User: The target is the Group-specific protein from the Bacillus cereus group, possibly just one domain of it: MYQLEYRLRDETPIYHFKQMEIGQIFAHRTTNHHILDGKTYTSISVAVEDDLFVIYVDPSYTSLPNEIYTYKTPHVELHLESPFSSILIDTIDCVNFTNLQMYMGTDYFNWKEKTYTVKDSVVDVGRGVYMLIIDETM
The starting binder is a nanobody, numbered sequentially along its chain: EVQLVESGGGLVQPGGSLRLSCTASGMLFGVIRMGWYRQAPGNQRELAATILASGTTDYADSVKGRFTISRDKNTVYLQMNSLKPEDTAVYYCHLVRRIGRSGSVDYWGQGTQVTVSS

The two are predicted to dock like this:
Amino acid sequence: MYQLEYRLRDETPIYHFKQMEIGQIFAHRTTNHHILDGKTYTSISVAVEDDLFVIYVDPSYTSLPNEIYTYKTPHVELHLESPFSSILIDTIDCVNFTNLQMYMGTDYFNWKEKTYTVKDSVVDVGRGVYMLIIDETM
Amino acid sequence: EVQLVESGGGLVQPGGSLRLSCTASGMLFGVIRMGWYRQAPGNQRELAATILASGTTDYADSVKGRFTISRDKNTVYLQMNSLKPEDTAVYYCHLVRRIGRSGSVDYWGQGTQVTVSS
Repeated sequence: MYQLEYRLRDETPIYHFKQMEIGQIFAHRTTNHHILDGKTYTSISVAVEDDLFVIYVDPSYTSLPNEIYTYKTPHVELHLESPFSSILIDTIDCVNFTNLQMYMGTDYFNWKEKTYTVKDSVVDVGRGVYMLIIDETM
Repeated sequence: EVQLVESGGGLVQPGGSLRLSCTASGMLFGVIRMGWYRQAPGNQRELAATILASGTTDYADSVKGRFTISRDKNTVYLQMNSLKPEDTAVYYCHLVRRIGRSGSVDYWGQGTQVTVSS
């Protein structure tokens, strides 16, 4: 188990996880936007300080999907980009966080015989879920 | 695709007030800044007011003390008080979001006319 800390540019810590699997840490470090305690942030950079993993973020605004489901196991939500909102089209029930982090770091992926382009990514800590904002690749 | 829809422009007498609104449609991720620029005929587009996601605001010297920018979710407002003929311009809504790990993109509204004349 490892530790992960979110910080603002001025080094102010805003969120701290005392026990994370390394796969989950990497999933967070490759995700573009973060929802922490009802507030939204966007990634700037990542660091390692001795045995502490760090993600530097700026405050941001991110429109949240209407989804409220809370997951207890590693899940990825697939949200199709639309002009007015995201549309949740499927979920991926991952074996573990090592499997999950592979999705969070990719630009393209095949799922159920279709190829998708990853446009953006969000982690929602309150729901325990990792979201991909995707578009269909022809 | 983010679209910006402005409203609230119009004709007003000197000393009057107007409130501009701009609503961002579509999925919004990583918006770091929203604001208003203005362009009078024959001039370059210039910043009027901006608000960061943190809530920090900044204003052009020419409008400071008279204009107030605020944001509620996807909507940014510009309260314009003590209007002068010099404030006559097309006002453009502006939004900046981060894309991917290191990029950003600017979005602009189509503009709303503000005319201050007696």
Where do they meet?

Expert: Mostly along the target's strands. The binder's CDR1 forms backbone hydrogen bonds with target Y61 and S63, and its F29 rests against target H33, T62, V122 and I133. In CDR3, R97 pairs with target D120 and R98 lies on target T42. All structures and binding changes here come from computation, not measurement.

User: What does V31F do in CDR1?

Expert: Predicted affinity decreases, so the parent stays. V31 hydrogen-bonds through its backbone to target Y61, whereas the candidate has no reliable pose. An aromatic ring may be too bulky beside that pairing.

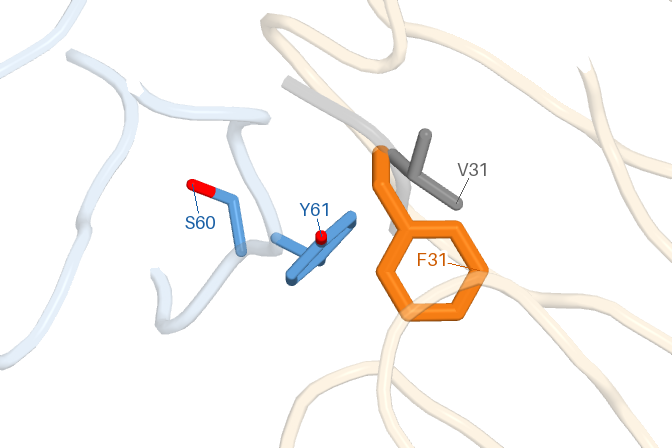
V31F overlaid on the parent's pose near target S60 and Y61, with the old side chain gray, the new one orange and target residues blue. Throughout, dashed lines are the polar contacts of just the one model drawn; the text counts only contacts that most of the models share.

User: And V31T with R97Y?

Expert: Predicted binding is reduced, and the model cannot place this candidate with confidence. Tyrosine cannot reproduce R97's salt bridge to target D120, and threonine makes position 31 more polar. Either could be responsible; neither is kept.

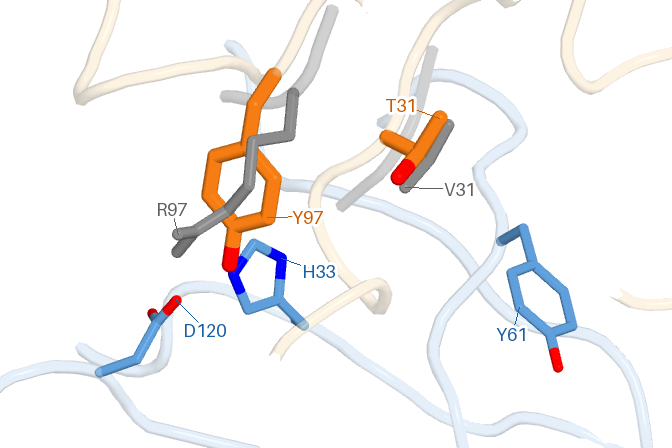
V31T and R97Y overlaid on the parent's pose, with target H33, Y61 and D120.

User: What about S102G in CDR3?

Expert: The modelled interface improves, making this the new parent. Neither serine nor glycine holds a lasting contact, but the neighbouring R101 now leans on target V46. Glycine's backbone freedom may let the loop settle closer.

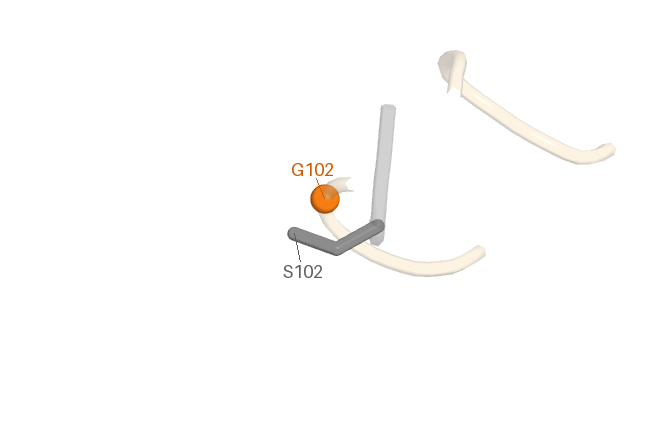
S102G, with no target residue near enough to draw.

User: How does V31I fare with R98L?

Expert: Predicted affinity decreases sharply, and both swaps are dropped. No dependable pose emerges. Although R98 sits near the like charge of target R9, it lies against target T42 and hydrogen-bonds to the backbone of target S43, which leucine's side chain cannot do. V31I's share is unclear from this pair.

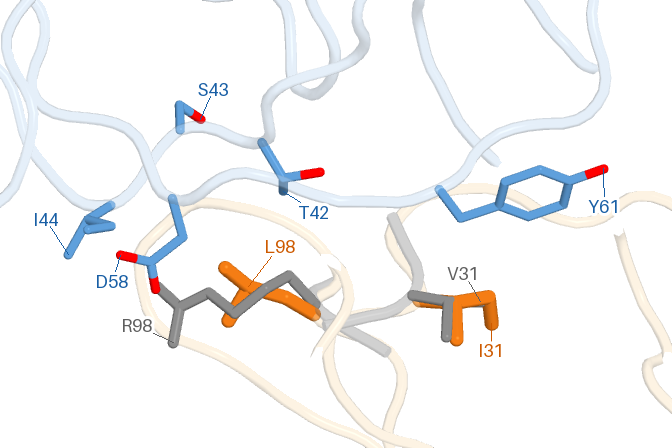
R98L and V31I, with target T42, S43, I44, D58 and Y61.

User: And V31I with F29I?

Expert: This pair is expected to enhance affinity and is carried forward. I29 keeps phenylalanine's contacts with target T62 and I133, trading V122 for H33 and L64. Like valine, I31 bonds to and rests on target Y61. Binder M27 gains target E81, though binder L28 and N74 lose hydrogen bonds. Branched hydrophobic side chains seem to suit this stretch, which points to R98L as the previous candidate's problem.

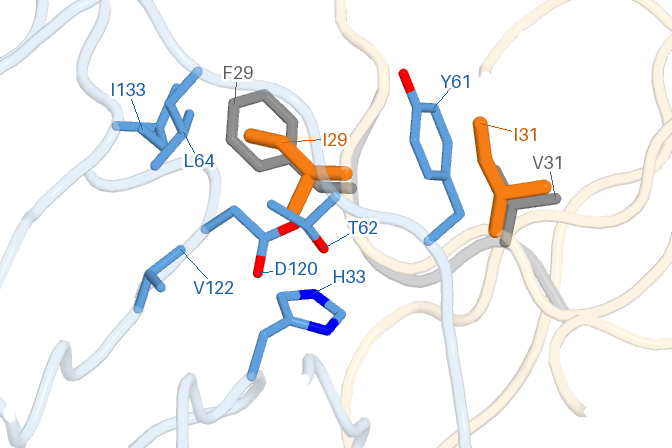
F29I and V31I, with target H33, Y61, T62, L64 and I133.

User: What happens with G26W, at the start of CDR1?

Expert: The candidate is much less likely to bind, by the model, and is set aside. G26 only grazes target P83, F84 and S85, and with tryptophan the pose becomes uncertain. The large ring may lack room, or the loop may need glycine's flexibility.

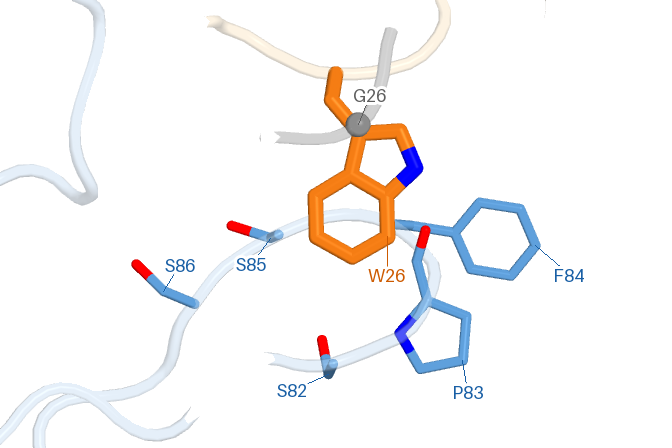
G26W overlaid on the parent's pose, with target S82 through S86.

User: What about I29L and I32T, both in CDR1?

Expert: The modelled interface deteriorates markedly, so the parent stands. L29 still touches target H33 and L64, but exchanges T62 and I133 for D120 and V122. T32 loses isoleucine's faint contact with target T42. Leucine's different branching may fit the hydrophobic patch less well, though I32T could contribute too.

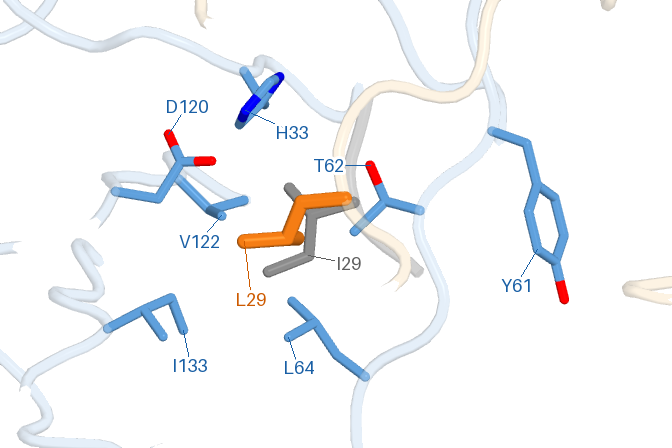
I29L, with target H33, T62, L64, D120, V122 and I133.

User: And I29N with S54A in CDR2?

Expert: Predicted binding is greatly reduced, with no trustworthy pose, and neither swap stays. Asparagine brings a polar amide to where isoleucine meets target L64 and I133, a plausible cost. Trimming S54 could also weaken its contact with target P59.

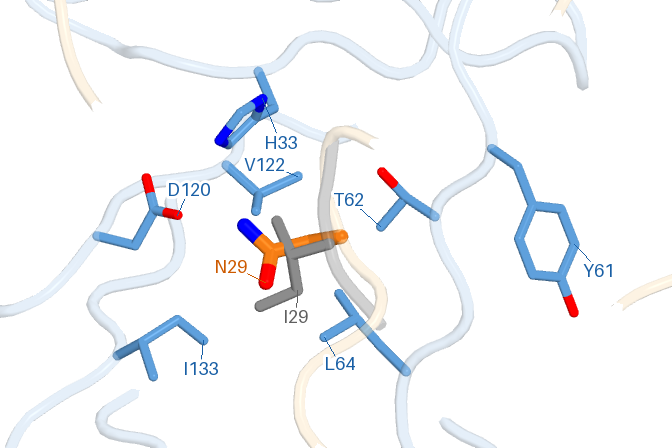
I29N overlaid on the parent's pose, with target H33, T62, L64 and I133.

User: How about I31A with R97Y?

Expert: Together they are expected to reduce affinity substantially and are discarded. The model finds no convincing arrangement. Alanine offers target Y61 less surface than isoleucine, and tyrosine again removes the charge facing target D120. Both R97Y candidates also change position 31, so the salt bridge's worth remains an inference.

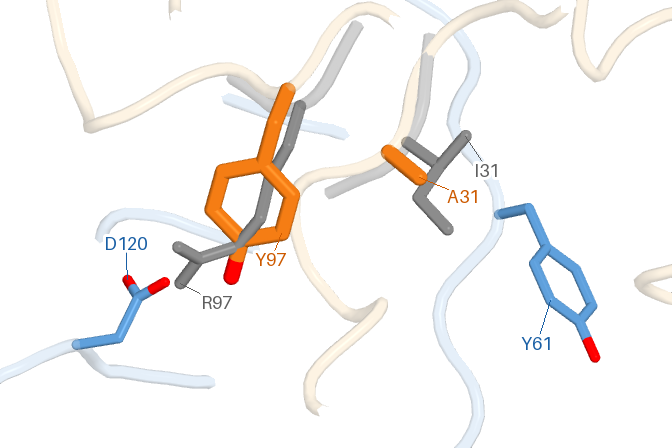
I31A and R97Y overlaid on the parent's pose, with target Y61 and D120.

User: What do R33E in CDR1 and I99R in CDR3 do?

Expert: Predicted affinity increases, and both join the parent. Binder position 33 has no stable contact before or after. Unlike isoleucine, R99 reaches the target, brushing N32, H33 and K119. Binder I32 gains target S60 and binder R98 gains target I44, while binder R101 leaves target S43. Arginine's length may help, but these modest shifts cannot assign the credit.

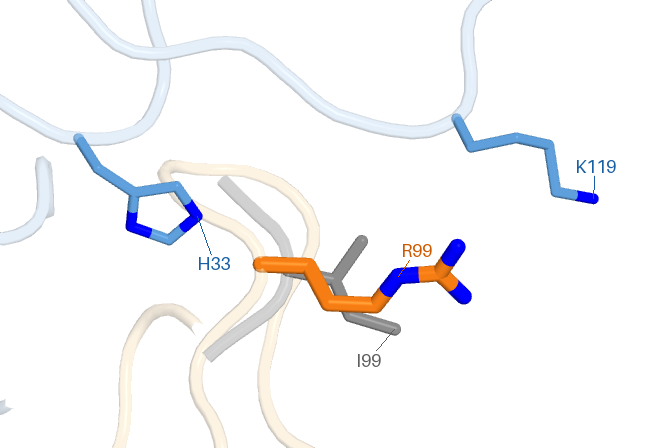
I99R, with target H33 and K119.

User: And G30H with R98E?

Expert: Binding becomes far less likely, by the model, so the parent is retained. There is no credible pose. G30's backbone bonds to target Y61 and T62, and histidine may crowd that close approach. Glutamate might suit target R9 in charge, but it removes the arginine that lies along target T42 and I44 and bonds to S43.

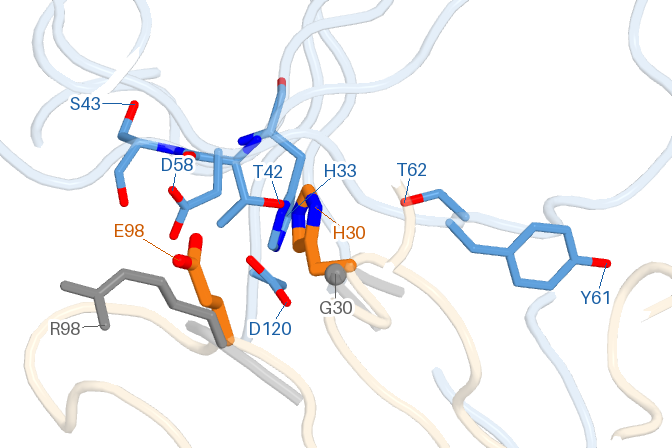
G30H and R98E overlaid on the parent's pose, with target T42, S43, Y61 and T62.

User: What about S104T and V105K, late in CDR3?

Expert: Predicted binding is improved, and this candidate becomes the parent. Neither position touches the target consistently, before or after. Binder G100 gains a backbone hydrogen bond to target T42, while binder R98 releases target S43 and I44, and binder I32 leaves target S60. The loop may be rearranging, but the contacts do not clearly explain the gain.

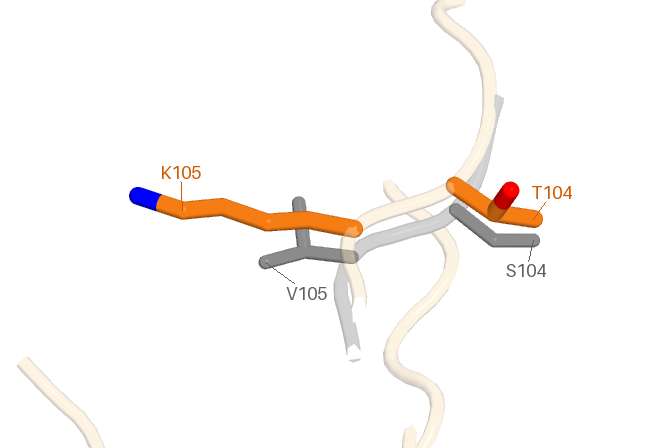
S104T and V105K, with no target residue near enough to draw.

User: How do L28N in CDR1 and R101Y in CDR3 fare?

Expert: The modelled interface deteriorates severely, leaving no well-defined pose, and both are rejected. In the parent, L28 rests on target Y61 and pairs its backbone with target S63, while R101 stretches along target I44, S45 and V46. Asparagine is less hydrophobic than leucine and tyrosine stiffer than arginine, so either contact could suffer.

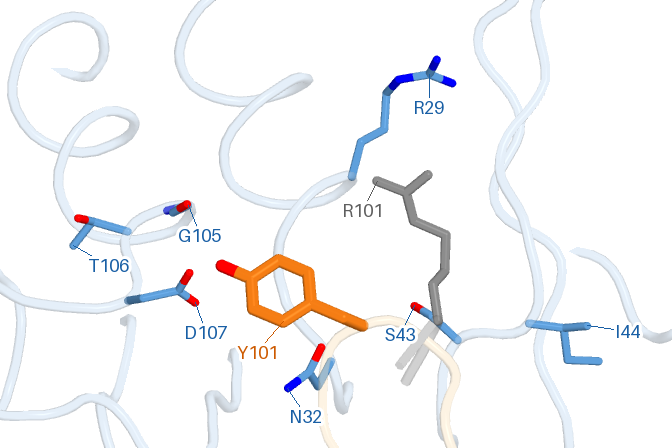
R101Y overlaid on the parent's pose, with target R29, N32, S43 and I44.

User: And L28E with G100T?

Expert: Predicted affinity decreases steeply, and the parent is unchanged. Again the placement is unreliable. Glutamate puts a charge where leucine meets target Y61. Threonine restricts the backbone where G100 bonds to target T42, possibly disturbing that bond.

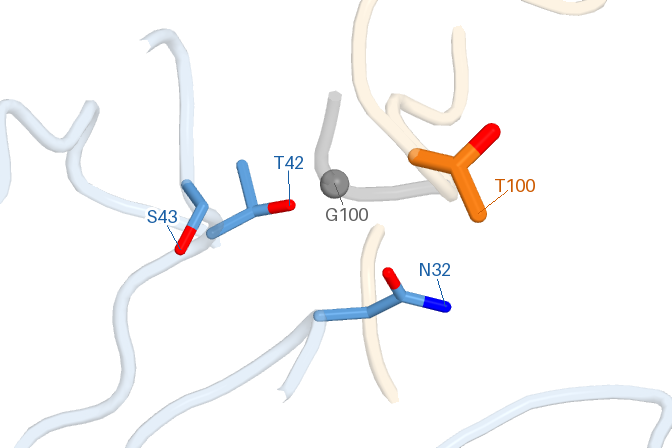
G100T overlaid on the parent's pose, with target N32, T42 and S43.

User: What does G26A do?

Expert: It is expected to reduce affinity and is not kept. Alanine still skims target P83 but no longer F84. Binder M27 loses target E81, and binder I31 and K73 lose target Y61, despite new contacts from binder L28, I29 and R71. Even a methyl group seems to shift CDR1, consistent with the tryptophan result.

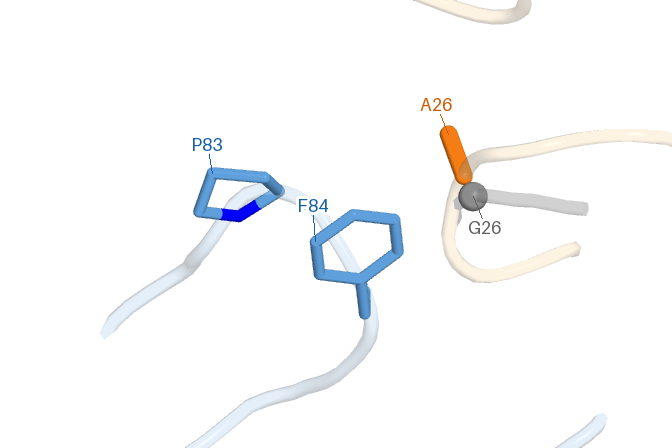
G26A, with target P83 and F84.

User: What about I31T with A53T in CDR2?

Expert: Predicted binding is strongly reduced, so neither carries forward. The model settles on no firm pose. A53 sits against target P59 and S60, where threonine may be too large, and T31 offers target Y61 a smaller, more polar neighbour. The two effects cannot be separated.

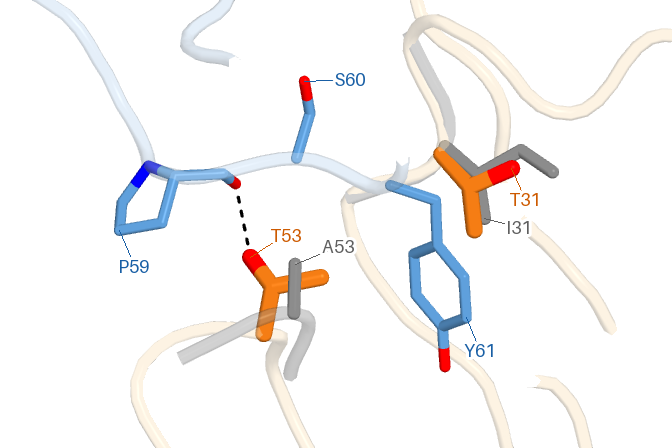
A53T and I31T, with target P59, S60 and Y61.

User: And I29F with R99I, restoring the starting residues there?

Expert: The modelled interface deteriorates greatly, and the parent stays. F29 keeps isoleucine's partners and adds target V122. In this parent, however, R99 hydrogen-bonds to the backbone of target V118 and K119, whereas I99 merely grazes target N32. Binder L28 and K73 also lose target Y61, and binder G100 loses its bond to target T42. Those losses plausibly outweigh the extra contact, though neither swap is isolated.

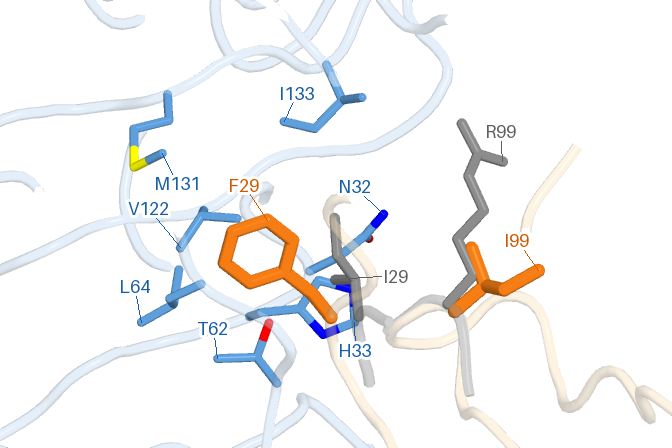
I29F and R99I, with target N32, H33, T62, L64, V122 and I133.

User: Which design comes out best?

Expert: The parent carrying F29I, V31I, R33E, I99R, S102G, S104T and V105K. Its predicted binding is much improved over the start, and its interface is modelled with confidence: EVQLVESGGGLVQPGGSLRLSCTASGMLIGIIEMGWYRQAPGNQRELAATILASGTTDYADSVKGRFTISRDKNTVYLQMNSLKPEDTAVYYCHLVRRRGRGGTKDYWGQGTQVTVSS

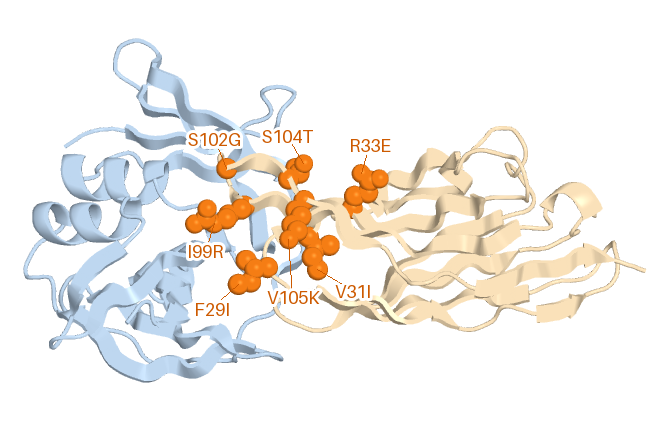
The whole final complex, with the target pale blue, the binder pale orange and side chains that differ from the start as orange spheres.

User: So what does this target want from a binder?

Expert: The predictions favor a CDR1 whose backbone pairs with target Y61 through S63, with hydrophobic side chains around it. That means binder L28 and I31 against target Y61, and I29 against target H33, T62, L64 and I133. Glycine is preferred at binder position 26 and probably 30, and the small A53 and S54 sit against target P59.

In CDR3 they favor arginines: R97 for a salt bridge to target D120, R98 on target T42, R99 for hydrogen bonds to the backbone of target V118 and K119, and R101 along target I44 through V46. Glycine at binder position 102, and probably 100, seems to help that loop fit.

The swaps to avoid add bulk at binder position 26 or 31, put polar groups at 28, 29 or 31, or replace those arginines. Only the results for V31F, G26W, G26A and S102G rest on single swaps, so the other preferences are inferred from pairs.